A surface that mixes nonpolar side chains with charges of both signs poses a chemical problem: a binder must displace water from it without stranding polar groups. The site here, on an FAD/NAD(P)-binding domain-containing protein from Lactobacillaceae, spread such a mixture across helices, strands and loops. The binder was a nanobody, whose variable loops are called CDR1, CDR2 and CDR3. All structures and binding outcomes were computational estimates, and none was measured.

Target sequence: MGVDFHLNTGVQEITQVGEQFVLSGDNFKLPTDMVFCTAGRIPNVDTIGIQNVGVKTDQHGVIVDDHLQTSNPKIFAMGDVVSTKRPKLTPVAGFEAGYLAGYFNGSTDPIQFKSIPTIVFGQPSLGQVGLPSNIATDDSRYMLITNDMTKWYSYHRLNEPLAKAKVVINRDTETVVGATVLSNHADYLINILTMMIDQHMKIGDFNREILAYPTLASDVQYLI

Starting nanobody: QVQLQESGGGLVQAGDSLRLSCAASGRIFSNTRMGWFRQAPGKEREFVAASRGDNTIYDSVKGRFTISRNNAKNTVYLQMNSLKPEDTAVYYCVANLLRGGLYISLRDEDNYWGQGTQVTVSS

Predicted complex (target, then binder):
Amino acid sequence: MGVDFHLNTGVQEITQVGEQFVLSGDNFKLPTDMVFCTAGRIPNVDTIGIQNVGVKTDQHGVIVDDHLQTSNPKIFAMGDVVSTKRPKLTPVAGFEAGYLAGYFNGSTDPIQFKSIPTIVFGQPSLGQVGLPSNIATDDSRYMLITNDMTKWYSYHRLNEPLAKAKVVINRDTETVVGATVLSNHADYLINILTMMIDQHMKIGDFNREILAYPTLASDVQYLI
Amino acid sequence: QVQLQESGGGLVQAGDSLRLSCAASGRIFSNTRMGWFRQAPGKEREFVAASRGDNTIYDSVKGRFTISRNNAKNTVYLQMNSLKPEDTAVYYCVANLLRGGLYISLRDEDNYWGQGTQVTVSS
Repeated sequence: MGVDFHLNTGVQEITQVGEQFVLSGDNFKLPTDMVFCTAGRIPNVDTIGIQNVGVKTDQHGVIVDDHLQTSNPKIFAMGDVVSTKRPKLTPVAGFEAGYLAGYFNGSTDPIQFKSIPTIVFGQPSLGQVGLPSNIATDDSRYMLITNDMTKWYSYHRLNEPLAKAKVVINRDTETVVGATVLSNHADYLINILTMMIDQHMKIGDFNREILAYPTLASDVQYLI
Repeated sequence: QVQLQESGGGLVQAGDSLRLSCAASGRIFSNTRMGWFRQAPGKEREFVAASRGDNTIYDSVKGRFTISRNNAKNTVYLQMNSLKPEDTAVYYCVANLLRGGLYISLRDEDNYWGQGTQVTVSS
């Protein structure tokens, strides 16, 4: 692959010399044309002197534009180091890495994040994606649908002790815009709901899909 | 084929109660989604409430309106309490025979609609 690894090598400073940057520490200097900062928190970036090269930060991390470019046009940031309200998760960092690969292959479109589901594993697990239900009840554009699935056939035959879901509908577009699922299978259900949200699937269109029945997945048609 | 006939609309004062009925005929089952939409003057038709079996769902009118049904008579009811002038609308009964959740999409081509009943709430 042509990638050099410098393990157990702490970067202590970054400086700009002409059109290049020099990464340095106790026992190394590494010149480079471009820096991808993928690690650390605000204190770590301050320690290495990111501000010596004109990179702006705030209390939440490195400030980037919608191309993940910092205030220095030759420096990009992604992952946990980025100042963002988005959850700092491995799939999000992977998405950002894919975006930057496309950017350096000539795509200049701004990054467009998709819905970011979260899961808390437990007995039962809790999944969440999109517009939270408490915000949805404050806005007349949205409607909250609540279901207790505990006695539904699919959940009962698996002996799930508790299964509940909340789905947020945009009534003007007739699409799902948020969901919360409490179930031993919330991981699967929240991913289905995430895809529905990201594809802007109309509820009427989803209800006409032919799904394997009866299954936990086909039961999603009954949540909306 | 399903036919729906609403009744019970009229002119009432703010704070009054009114009960709408929708009698259904044709191929209706206890698990058929049935419900109510309303259309205020100058606005698009909007979802109010729906029922399938024992389950119910309400839009912003929760707590003031109650949907119920009598499966023996194939009739769904909308009990409207504490009426406000903004509840003035034509109320439409709807039925949808497809599998699905309680929300009934306005644009679903498989919807069966009643002719509507006018509810007018004066202040």

Numbering ran sequentially along each chain, and every residue numbered above 123 belonged to the target. Each design was compared with the parent sequence, the best one up to that point.

Changing isoleucine 57 to leucine in CDR2 was predicted to improve binding. Both side chains rested against target Met143 and Ile145, so leucine's different branching may simply have fitted this nonpolar strand better. Leu57 was carried forward.

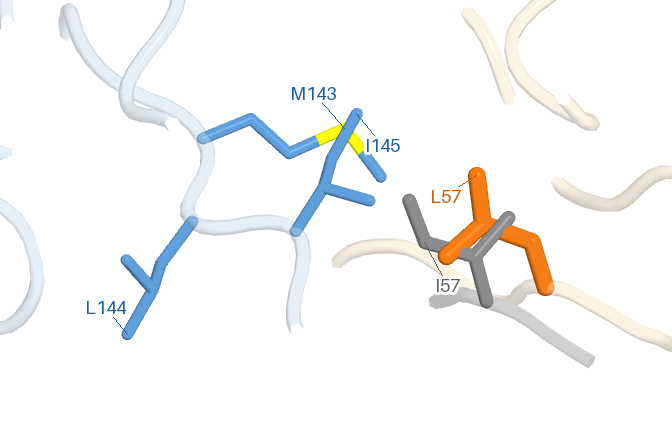
Isoleucine 57 to leucine, with the old side chain gray, the new one orange, and target Met143, Leu144 and Ile145 blue. Here and below, any dashes link polar atoms that lie close in one sampled model; some don't hold up in repeat predictions, and the text doesn't count them.

In CDR3, arginine 99 to leucine, tyrosine 103 to tryptophan and serine 105 to valine together came out far behind in the prediction. The nanobody could not be placed reliably. In the parent sequence, Tyr103 lay among target Met143, Ile145, Ile169 and Ile203, and both it and Ser105 hydrogen-bonded to Glu174. Tryptophan may have been too bulky there, although the mutations were not separated.

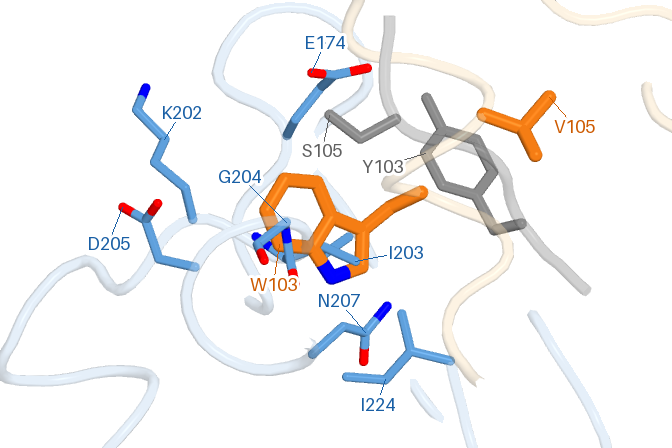
Tyrosine 103 to tryptophan and serine 105 to valine, overlaid on the parent pose near target Glu174 and Ile203.

With arginine 99 to histidine, arginine 107 to proline and aspartate 110 to tyrosine, predicted affinity fell sharply. No dependable pose emerged. Proline lacks the amide hydrogen that Arg107 probably offered target Glu174, and tyrosine could not replace the salt bridge from Asp110 to target Arg208, so either might have contributed.

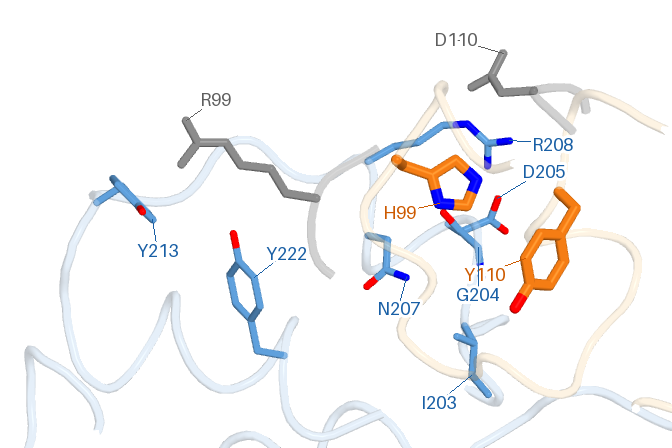
Arginine 99 to histidine and aspartate 110 to tyrosine, overlaid on the parent pose near target Arg208, Tyr213 and Tyr222.

Pairing glycine 101 to serine with arginine 107 to lysine was predicted to impair binding. Ser101 kept the backbone hydrogen bond to target Gln221 and also bonded to the backbone of Ile224. However, Leu102 lost its own bond to Ile224, Tyr103 lost its bond to Glu174, and Lys107 only grazed that glutamate. The new contact apparently did not repay these disturbances.

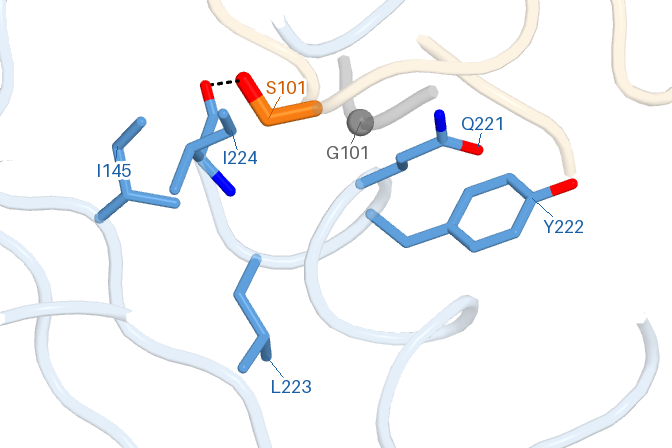
Glycine 101 to serine, beside target Gln221 and Ile224.

Glycine 101 to tryptophan, on its own, was predicted to be severely damaging. The pose became uncertain. Glycine had brought the CDR3 backbone against that of target Gln221, a close approach that probably left no room for a large ring.

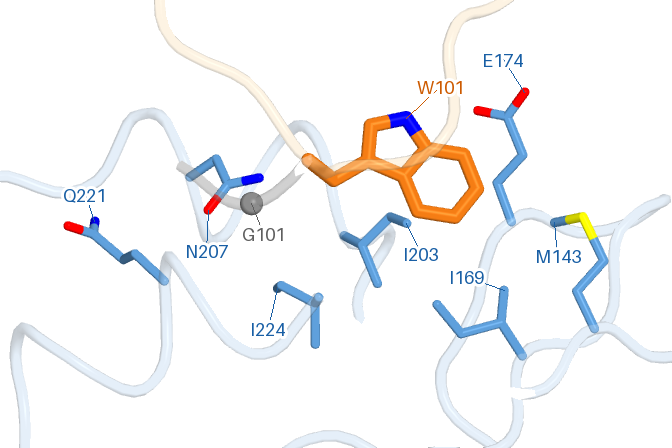
Glycine 101 to tryptophan, with target Asn207, Gln221 and Ile224.

A design combining serine 30 to aspartate, arginine 99 to glycine and serine 105 to alanine came out ahead in the prediction. Position 30, in CDR1, had no lasting target contact before or after. Gly99 gave up arginine's packing against target Tyr213 and Tyr222, while Ala105 rested on Glu174 instead of hydrogen-bonding to it. Tyr103 also lost its bond to Glu174, but Arg107 gained one to the backbone of target Asp172, and Glu109 formed a salt bridge with Arg208. The smaller residues may have let CDR3 settle differently. All three mutations entered the parent sequence.

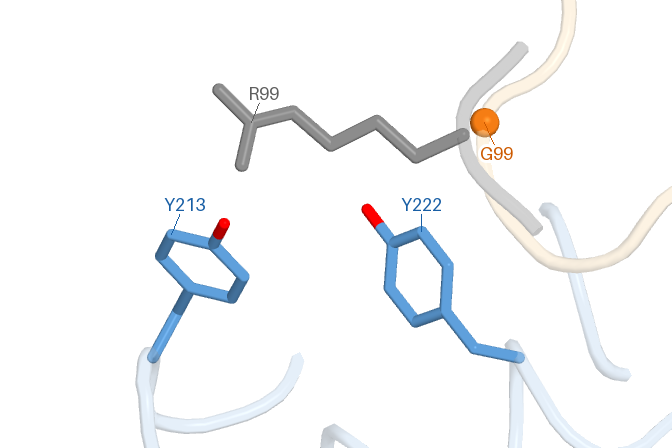
Arginine 99 to glycine, beside target Tyr213 and Tyr222.

After the mutation of glutamate 109 to glutamine, predicted affinity was far lower. Glu109 had lain against target Arg208 and paired with its charge, whereas the glutamine design had no trustworthy pose. Lost charge was a tempting explanation, but one substitution could not establish it.

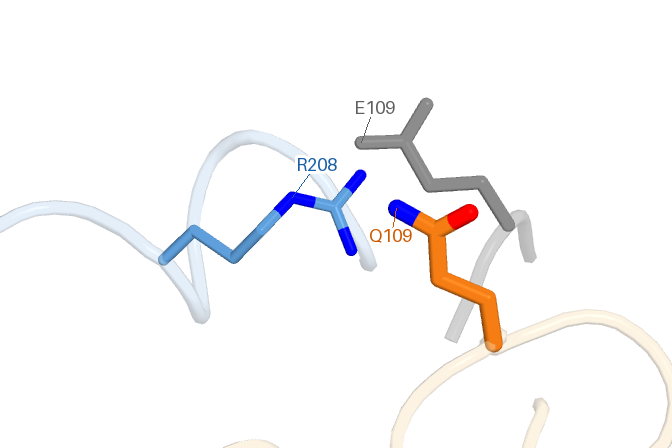
Glutamate 109 to glutamine, beside target Arg208.

At the same position, glutamate 109 to proline was predicted to be tolerated, with essentially no change. Proline kept the packing against Arg208 without the salt bridge, and framework Glu44 drew near the similarly charged target Asp172. A negative charge at 109 therefore seemed dispensable, leaving the glutamine result unexplained by the contacts. The parent sequence stayed as it was.

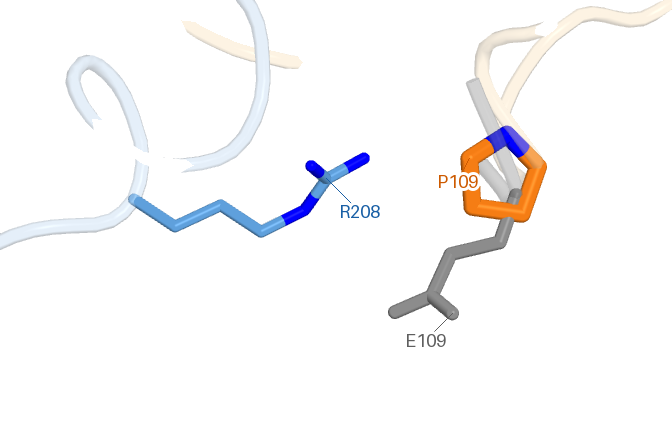
Glutamate 109 to proline, beside target Arg208.

Tyrosine 58 to arginine with tyrosine 103 to asparagine made predicted affinity fall steeply. No convincing complex was modelled. Tyr58, in CDR2, had only brushed target Met143, whereas Tyr103 had covered the nonpolar patch around it, making the small, polar asparagine the likelier cause.

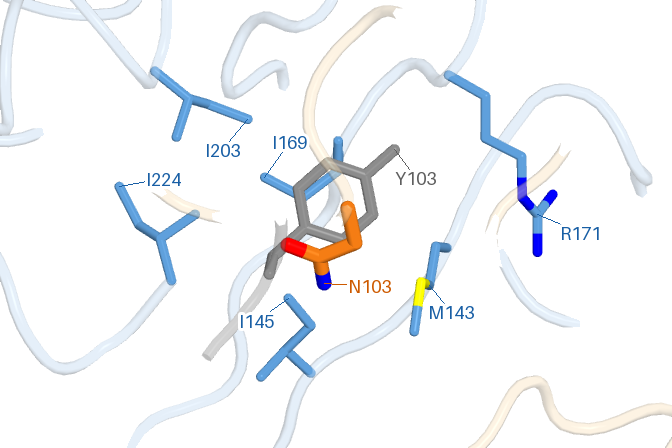
Tyrosine 103 to asparagine, overlaid on the parent pose among target Met143, Ile145, Ile169 and Ile203.

Together, arginine 33 to leucine, leucine 98 to isoleucine and arginine 107 to leucine were predicted to be highly damaging. The binding geometry was unresolved. Arg33, in CDR1, had scarcely reached target Asn207, and Leu98 had leaned on Arg208. Arg107 had formed a salt bridge with target Glu174 and bonded to the Asp172 backbone. Leucine's side chain can do neither, which plausibly contributed.

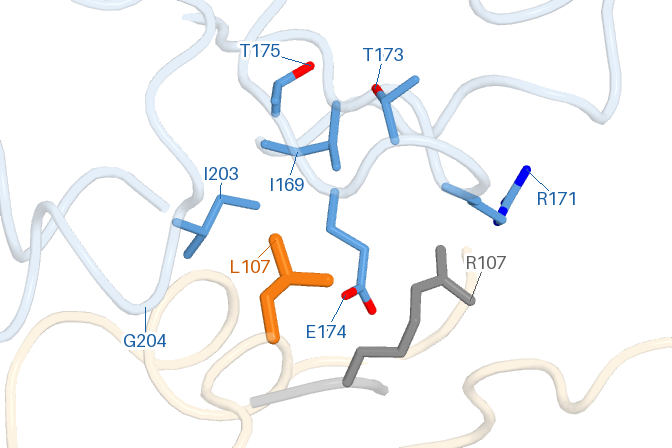
Arginine 107 to leucine, overlaid on the parent pose near target Arg171 and Glu174.

The design carrying leucine 98 to phenylalanine and aspartate 108 to glycine had a much lower predicted affinity. It gave no reliable pose. Both original residues had engaged target Arg208, Leu98 by packing and Asp108 through a salt bridge, so added bulk, lost charge or a looser loop could each have been responsible.

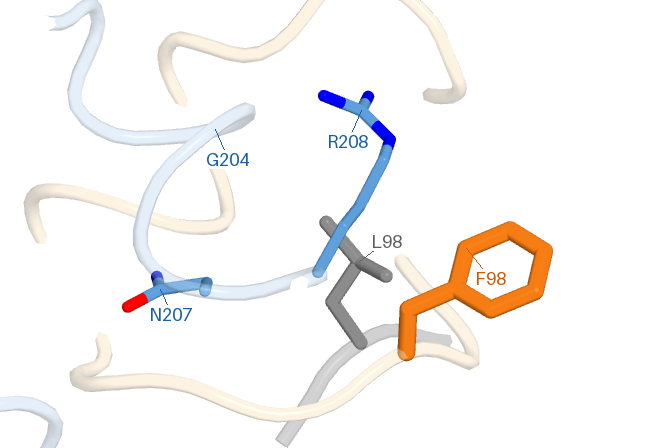
Leucine 98 to phenylalanine, overlaid on the parent pose near target Gly204, Asn207 and Arg208.

Leucine 106 to isoleucine plus aspartate 110 to asparagine was predicted to impair binding greatly. Ile106 retained the backbone hydrogen bond to target Glu174 and packed against it, while Ala105 lost that packing. Neutral Asn110 hardly met target Arg208. The missing salt bridge was the more obvious suspect, though its effect was not isolated.

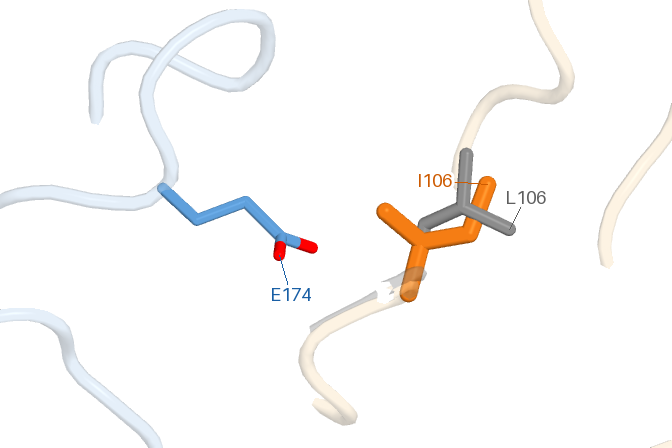
Leucine 106 to isoleucine, beside target Glu174.

Combining glycine 100 to phenylalanine, leucine 102 to methionine and tyrosine 103 to aspartate put the design far behind in the prediction. Its placement was doubtful. Gly100 had skimmed target Asn207, Gln221 and Tyr222, and the backbones of Leu102 and Tyr103 had bonded to that of Ile224. Crowding this stretch or pushing a charge into the nonpolar patch could have disrupted the fit.

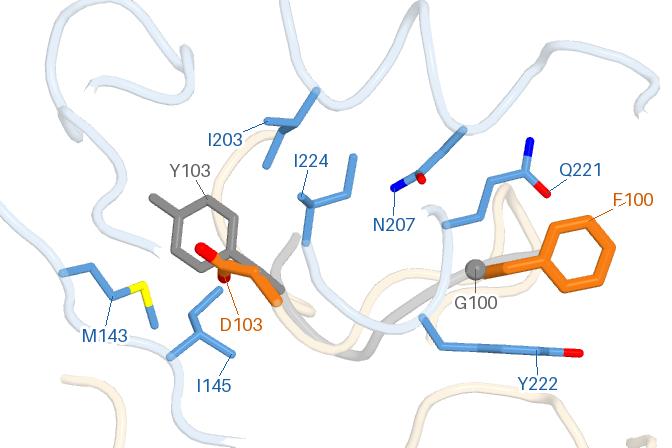
Tyrosine 103 to aspartate and glycine 100 to phenylalanine, with target Met143, Ile203, Tyr222 and Ile224.

When the only mutation was tyrosine 103 to glycine, predicted affinity fell markedly. The backbone bond to target Ile224 survived, but the ring's packing against Met143, Ile145, Ile169, Ile203 and Ile224 vanished. Leu57 also slipped off Met143 and Leu98 off Arg208, although Ala105 reached Ile203. This isolated the value of the tyrosine side chain and suggested that it steadied other contacts too.

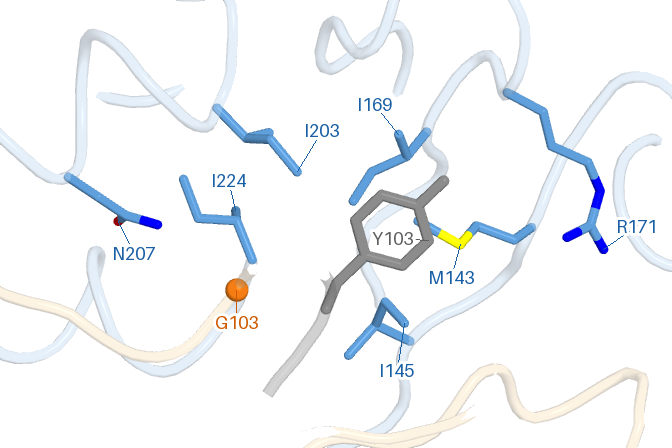
Tyrosine 103 to glycine, among target Met143, Ile145, Ile169, Ile203 and Ile224.

Changing leucine 98 to glycine left predicted affinity about the same. Packing against target Arg208 disappeared, but the Gly99 backbone gained a hydrogen bond to target Asn207, perhaps in compensation. A visible contact was thus not always a necessary one. The parent sequence kept Leu98.

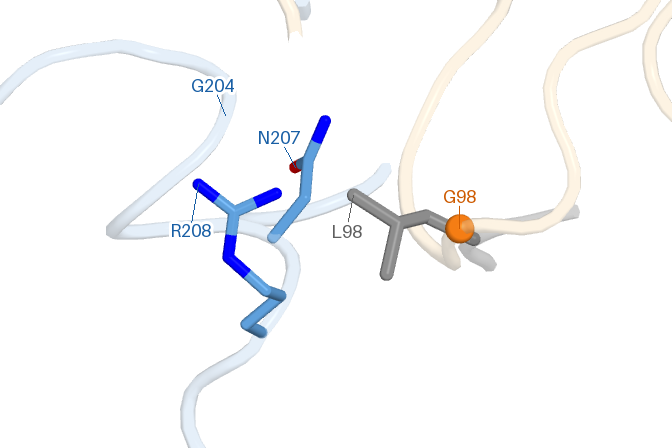
Leucine 98 to glycine, near target Gly204, Asn207 and Arg208.

Glycine 99 to lysine, joined by glutamate 109 to proline, was predicted to be advantageous. Lys99 hydrogen-bonded to the backbone of target Glu209, Pro109 lay against Arg208 without the former salt bridge, and Leu98 gained packing on Gly204. Because proline alone had made little difference, the gain probably came from lysine's long reach, alone or in concert with it. Both mutations were kept.

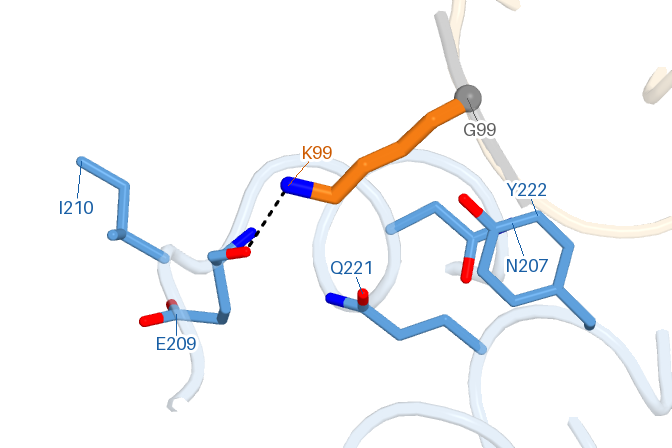
Glycine 99 to lysine, near target Asn207, Glu209 and Tyr222.

With aspartate 59 to leucine in CDR2, predicted affinity was lower. Leucine still touched target Met143 and rested against Arg171, but it could not form aspartate's salt bridge to that arginine. Charge pairing appeared to be worth more than added nonpolar contact here, and Asp59 remained.

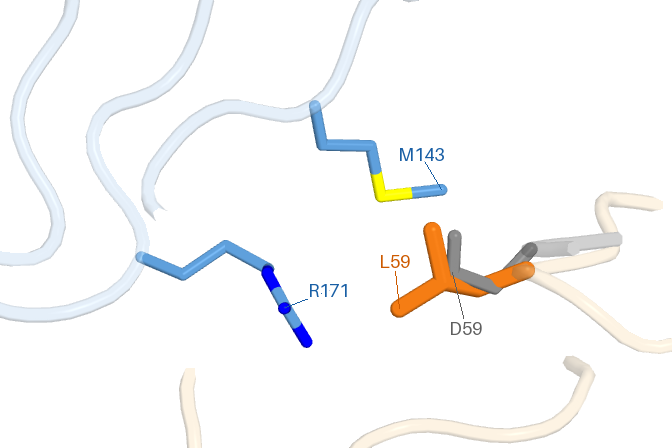
Aspartate 59 to leucine, beside target Met143 and Arg171.

The best design overall differed from the start by serine 30 to aspartate, isoleucine 57 to leucine, arginine 99 to lysine, serine 105 to alanine and glutamate 109 to proline. Its predicted affinity was far higher than the starting nanobody's, although its interface was modelled with only moderate confidence.

Final nanobody: QVQLQESGGGLVQAGDSLRLSCAASGRIFDNTRMGWFRQAPGKEREFVAASRGDNTLYDSVKGRFTISRNNAKNTVYLQMNSLKPEDTAVYYCVANLLKGGLYIALRDPDNYWGQGTQVTVSS

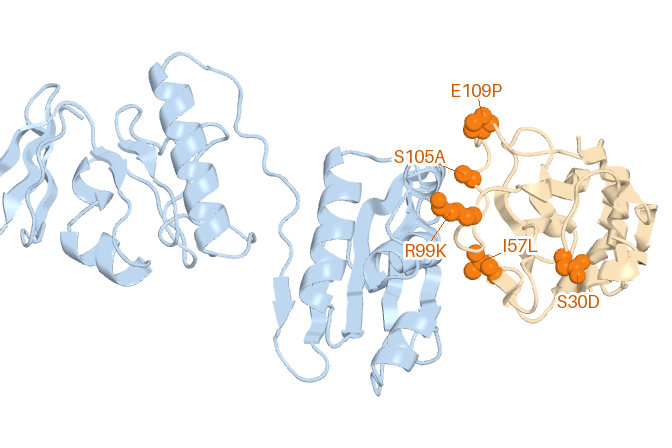
The whole final complex, with the target pale blue, the binder pale orange and the side chains that differ from the start as orange spheres.

Against this target, the predictions favored a binder with Tyr103 seated among the target's Met143, Ile145, Ile169 and Ile203, and Phe47 and Leu57 adding nonpolar cover. Around that patch they favored complementary charges: Asp59 facing target Arg171 and, judging only from combined mutations, Arg107 facing Glu174 and Asp108 and Asp110 facing Arg208. They also favored glycine at 101 for a close backbone approach, lysine at 99 alongside proline at 109, and, less separably, alanine at 105. The side chain at 98 appeared dispensable. They argued against removing the Tyr103 ring, adding bulk at 101, placing glutamine at 109, or trading Asp59's charge for extra nonpolar surface.